Scientist: A leucine on one helix of the target, a DUF2853 family protein from Bartonella, lies against both CDR1 and CDR3 of our nanobody.

The target sequence is: MTNDLADIKLYDPNPDEAAIERLRHRLALVMKKQDASLVATSDPQELERVEKWVQDILGADEQSAKRSVLKVANMMSGDRRKSRMTFYYLIARQLNALHKI

The starting nanobody is: EVQLVESGGGLVQPGRSLTLSCAASGSVNINYPMGWYRQAPGKQRELVAAIGVFGTKYADSVKGRFTISRDNAKNSIYLQMNSLRPEDTALYYCARAVRLEGPTIYWGQGTQVTVSS

Colleague: That is target Leu10, numbering sequentially along each chain rather than by an antibody scheme. All structures and binding effects here are computed, with nothing measured. Each variant is built on and compared with the best design so far, the reference.

Scientist: Does Arg99→Tyr in the binder's CDR3 improve or worsen binding?

Colleague: It is predicted to worsen it greatly. Arg99 forms salt bridges with target Asp7 and Asp79 and rests against Leu10. Tyrosine has no reliable modelled position, but it lacks the charge those bridges need.

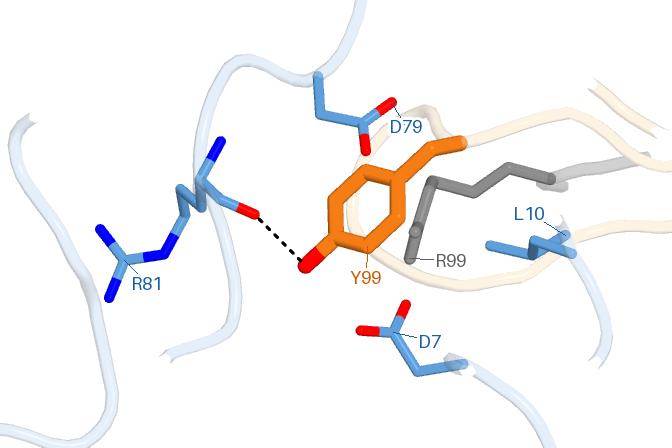
Arg99→Tyr, with the old side chain gray, the new one orange, and target Asp7, Leu10, Asp79 and Arg81 blue. Dashes in these pictures mark polar contacts in a single prediction; the text follows the consensus of the predictions, so the two can differ.

Scientist: Is Arg99→Met likely to make the binder stickier?

Colleague: No, likely far less sticky. Its placement is uncertain; methionine could mimic arginine's greasy stem, but offers the target aspartates no positive tip.

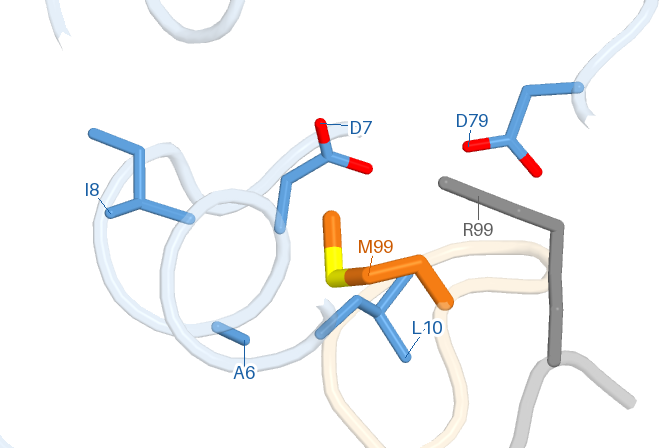
Arg99→Met overlaid on the reference pose, near target Asp7, Leu10 and Asp79.

Scientist: What is the expected outcome of Arg99→His?

Colleague: Probably much diminished binding. Histidine is shorter and mostly neutral, so presumably cannot span the target's Asp7 and Asp79, though its geometry is unresolved.

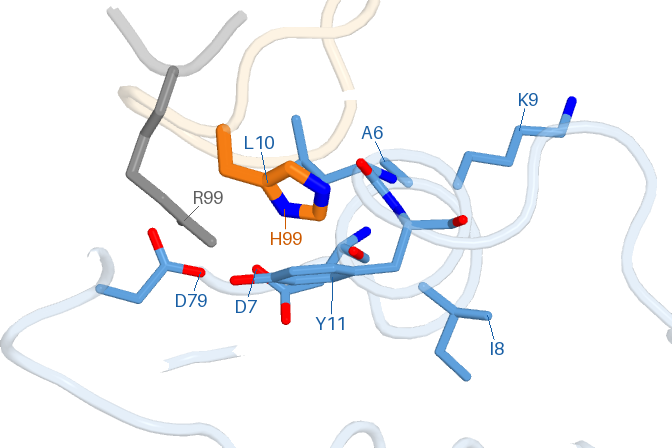
Arg99→His overlaid on the reference pose, near target Asp7, Leu10 and Asp79.

Scientist: What would you expect Asn29→Glu in CDR1 to do to binding?

Colleague: Probably weaken it. Asn29 only grazes target Gly78 and Asp79. Glutamate might repel that aspartate, but there is no dependable structure to show it.

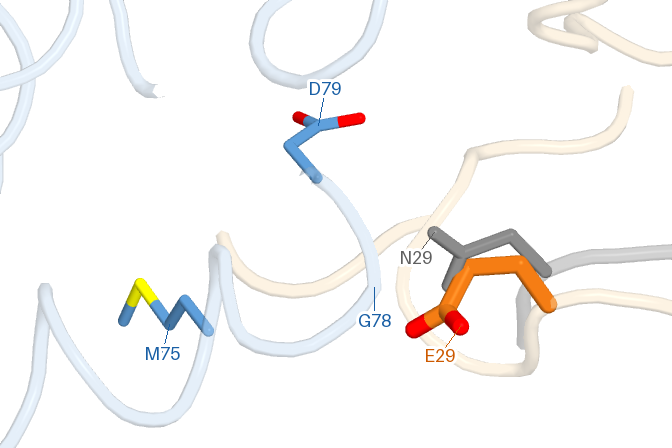
Asn29→Glu beside target Met75, Gly78 and Asp79.

Scientist: What's the likely effect of Phe54→Trp with Pro103→Ile?

Colleague: Likely a loss in binding. Phe54, in CDR2, nestles among target Met75, Leu90, Arg93 and Gln94, while Pro103, in CDR3, meets target Ala6 and Leu10. Either larger replacement might crowd its site, but neither is placed reliably and their effects cannot be separated.

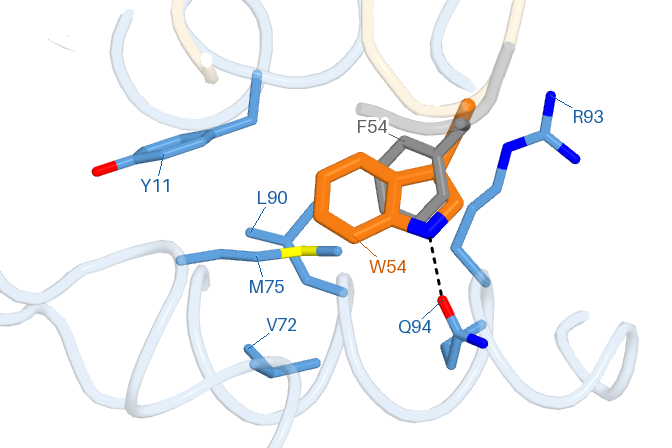
Phe54→Trp among target Met75, Leu90, Arg93 and Gln94.

Scientist: Does Tyr32→Asp with Lys57→Arg help or hurt?

Colleague: It hurts predicted binding. Tyr32, in CDR1, lies against target Leu10 and Tyr11 and hydrogen-bonds to Asp79; Lys57, in CDR2, touches target Asn14. The new arrangement is unclear. An acid facing Asp79 is a plausible cost, but either substitution could be responsible.

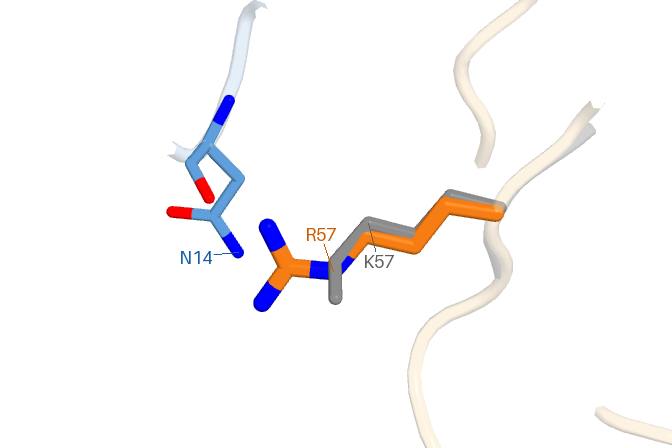
Lys57→Arg overlaid on the reference pose, beside target Asn14.

Scientist: Would Tyr32→Arg with Arg99→Asn make it stickier?

Colleague: No, likely much less sticky, with no trustworthy pose. Both original residues engage target Asp79. Given the other replacements of Arg99, I suspect its lost salt bridges, though this pair cannot establish that.

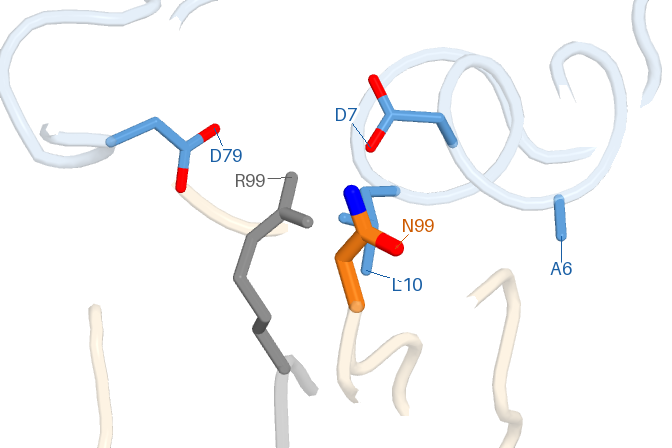
Arg99→Asn overlaid on the reference pose, near target Asp7, Leu10 and Asp79.

Scientist: What outcome do you expect from Tyr32→His?

Colleague: Probably diminished binding. The new contacts are uncertain, but a smaller ring may struggle to cover target Leu10 and Tyr11 while reaching Asp79.

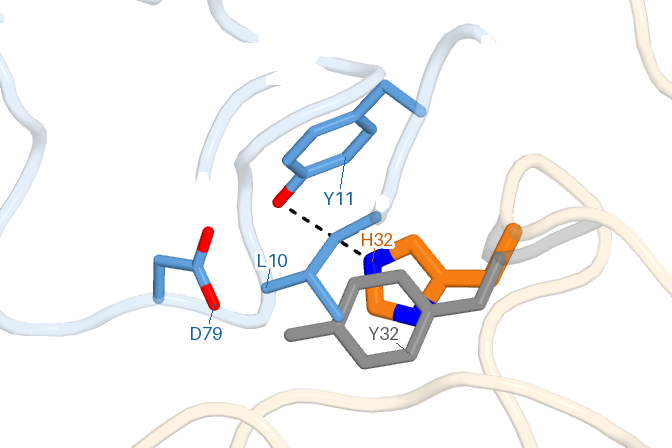
Tyr32→His beside target Leu10, Tyr11 and Asp79.

Scientist: What would Tyr32→Leu do to binding strength?

Colleague: Probably weaken it. Leucine keeps hydrophobic character, but its side chain cannot hydrogen-bond to target Asp79. That may be the cost in this loop, though no clear pose emerges.

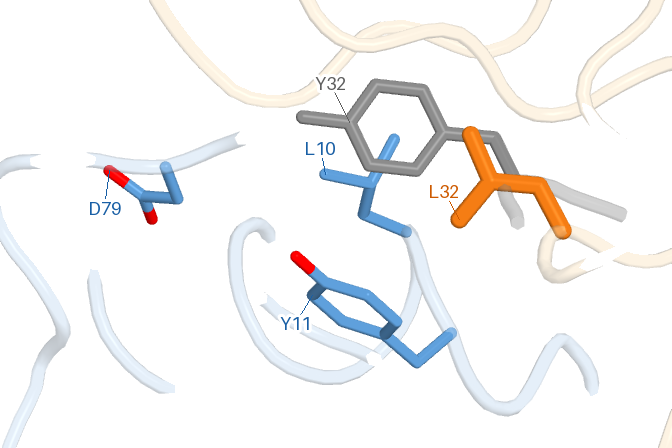
Tyr32→Leu beside target Leu10, Tyr11 and Asp79.

Scientist: What's the likely effect of Tyr32→Arg alone?

Colleague: Likely a gain in binding, making this the reference. Arginine still leans on target Leu10, now hydrogen-bonds to Tyr11, and replaces the hydrogen bond to Asp79 with a salt bridge, which plausibly suits this acidic patch. Elsewhere, binder Phe54 gains contact with target Tyr11, while binder Val53 slips away from Met75. This also points to Arg99→Asn as the problem in the earlier pair.

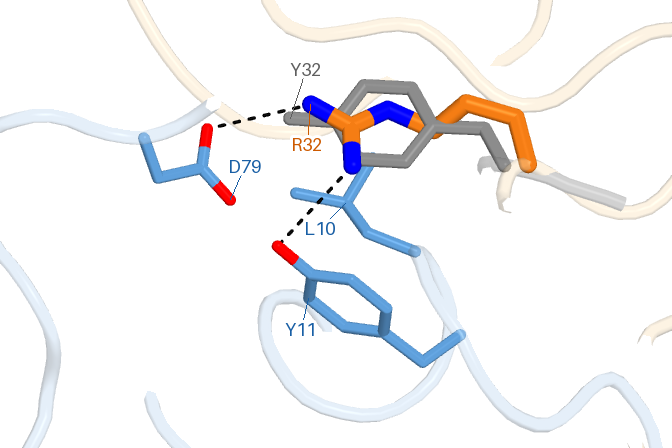
Tyr32→Arg beside target Leu10, Tyr11 and Asp79.

Scientist: Does Phe54→Lys improve or worsen binding?

Colleague: It worsens it sharply in the prediction. The ring sits against target Tyr11, Asp12, Met75, Leu90, Arg93 and Gln94. Lysine cannot be placed with confidence, but it would remove a broad nonpolar face and could put positive charge near Arg93.

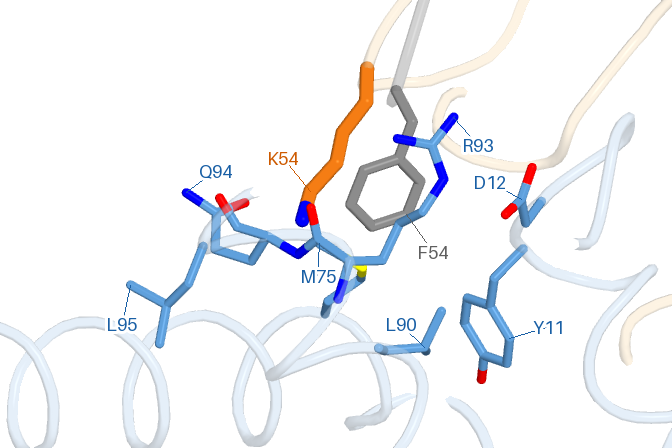
Phe54→Lys overlaid on the reference pose, among target Tyr11, Met75, Leu90, Arg93 and Gln94.

Scientist: Is Pro103→Thr likely to make it stickier?

Colleague: No, likely less sticky. Proline here touches target Ala6, Asp7 and Leu10. Threonine keeps Ala6 and Leu10 but loses Asp7, and binder Ala97 also parts from Leu10. Proline's rigid ring may hold CDR3 against that helix.

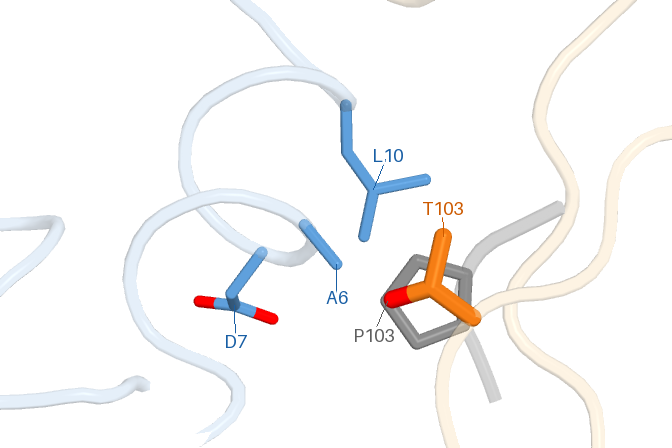
Pro103→Thr beside target Ala6, Asp7 and Leu10.

Scientist: What is the expected outcome of Arg32→Lys with Val53→Thr?

Colleague: Probably greatly diminished binding. Lysine keeps the charge but may not engage target Tyr11 and Asp79 together as arginine's forked tip does. Val53, in CDR2, only brushes target Met75. Without a settled pose or separate variants, neither takes the blame.

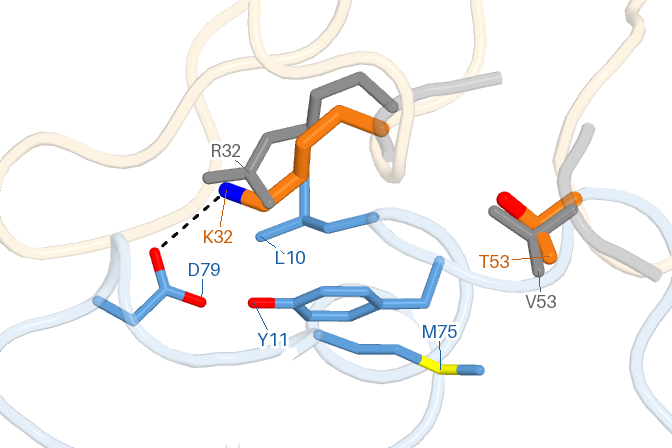
Arg32→Lys and Val53→Thr near target Leu10, Tyr11, Met75 and Asp79.

Scientist: What would you expect Arg32→Asn to do to binding?

Colleague: Probably weaken it. Its position is uncertain, but short, neutral asparagine cannot keep the salt bridge to target Asp79 and presumably offers Leu10 little in return.

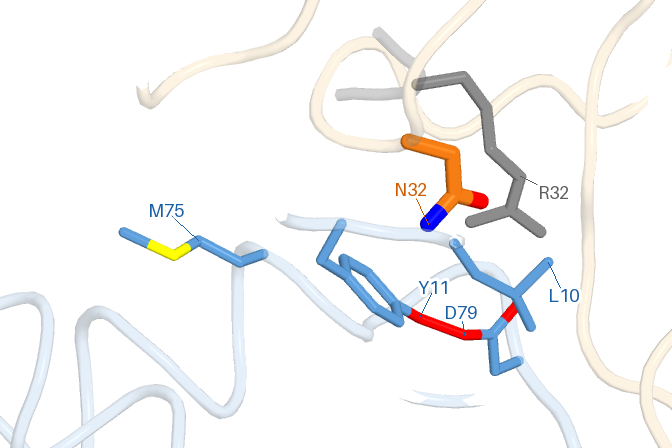
Arg32→Asn near target Leu10, Tyr11, Met75 and Asp79.

Scientist: And the likely effect of Asn31→Tyr in CDR1?

Colleague: Likely a gain, so the reference now carries Tyr31 and Arg32. Asparagine touches target Met75 and hydrogen-bonds to its backbone. Tyrosine gives up that bond but stays against Met75, reaches Tyr11 and hydrogen-bonds to Asn74. The ring's wider coverage may explain the benefit.

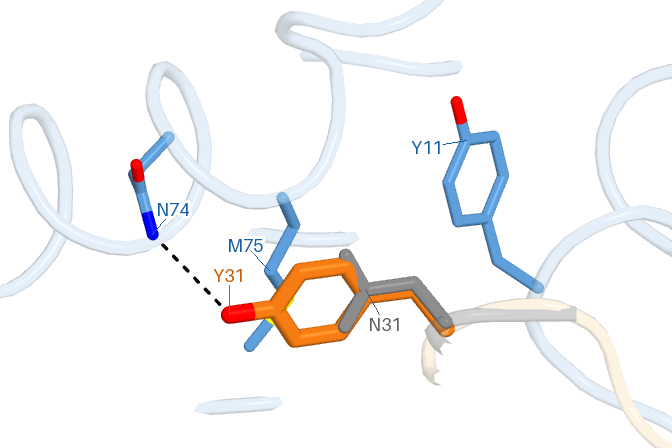
Asn31→Tyr beside target Tyr11, Asn74 and Met75.

Scientist: Does Arg32→Leu with Pro33→Val improve or worsen binding?

Colleague: It improves predicted binding, and both enter the reference. Leu32 lies against target Leu10 and Tyr11, giving up arginine's hydrogen bond and salt bridge. Val33 keeps proline's contacts with target Leu10, Tyr11 and Pro13, adds Asp12, and forms a backbone-to-backbone hydrogen bond with Leu10. Unlike proline, valine has a backbone NH to donate.

Around them, binder Asn29 gains a hydrogen bond to the target's Met75 backbone, and binder Lys57 meets Pro13. Binder Tyr31 loses its bond to target Asn74, binder Ala50 leaves Pro13, and binder Phe54 leaves Tyr11. Since Leu32 fares poorly in the starting loop, its value may depend on its neighbors, but neither substitution is isolated here.

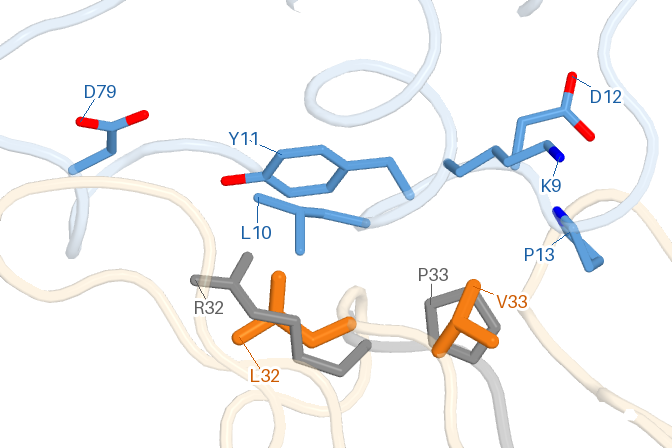
Arg32→Leu and Pro33→Val near target Leu10, Tyr11, Asp12, Pro13 and Asp79.

Scientist: Is Ile51→Phe with Arg99→Gln likely to make the binder stickier?

Colleague: No, likely far less sticky, so the reference stands. Ile51, in CDR2, only skims target Pro13, whereas binder Arg99 forms salt bridges with target Asp7 and Asp79 and rests against Leu10. Neither replacement is placed reliably. Losing the positive charge is a plausible cause, as in the other variants at 99, though the bulkier Phe51 may also contribute.

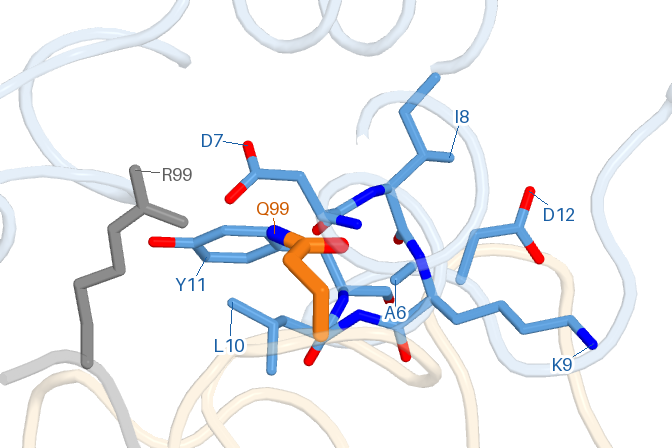
Arg99→Gln overlaid on the reference pose, near target Ala6, Asp7, Leu10 and Tyr11.

Scientist: Which design is best overall?

Colleague: The one carrying Asn31→Tyr, Tyr32→Leu and Pro33→Val relative to the start. It is predicted to bind far better than the starting nanobody, with moderate confidence in its modelled interface.

Its sequence is: EVQLVESGGGLVQPGRSLTLSCAASGSVNIYLVMGWYRQAPGKQRELVAAIGVFGTKYADSVKGRFTISRDNAKNSIYLQMNSLRPEDTALYYCARAVRLEGPTIYWGQGTQVTVSS

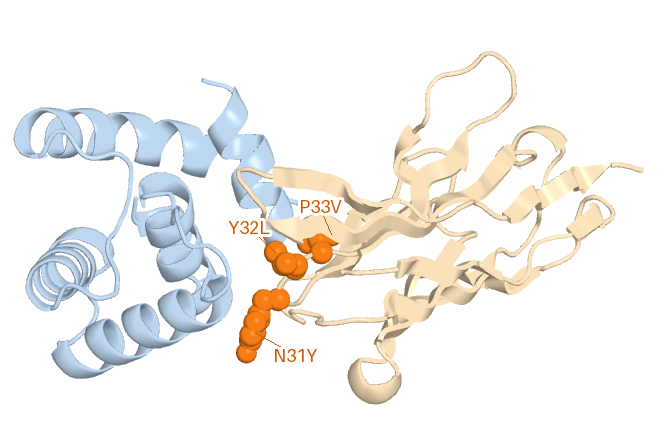
The final complex, with the target pale blue, the binder pale orange, and side chains that differ from the start as orange spheres.

Scientist: So what does this target want from a binder?

Colleague: The predictions favor nonpolar cover around target Leu10, with positive charge reaching Asp7 and Asp79. Binder Arg99 supplies that charge, and every variant replacing it fares far worse. They also favor Phe54 against target Met75, Leu90, Arg93 and Gln94, and Pro103 beside Leu10.

In CDR1, they favor an aromatic Tyr31 over target Met75 and the hydrophobic pair Leu32 and Val33, with a backbone hydrogen bond to Leu10. When binder position 33 is proline, arginine is the best of the residues tried at 32. They disfavor lysine at 54, threonine at 103, glutamate at 29 near target Asp79, and a neutral residue at 99.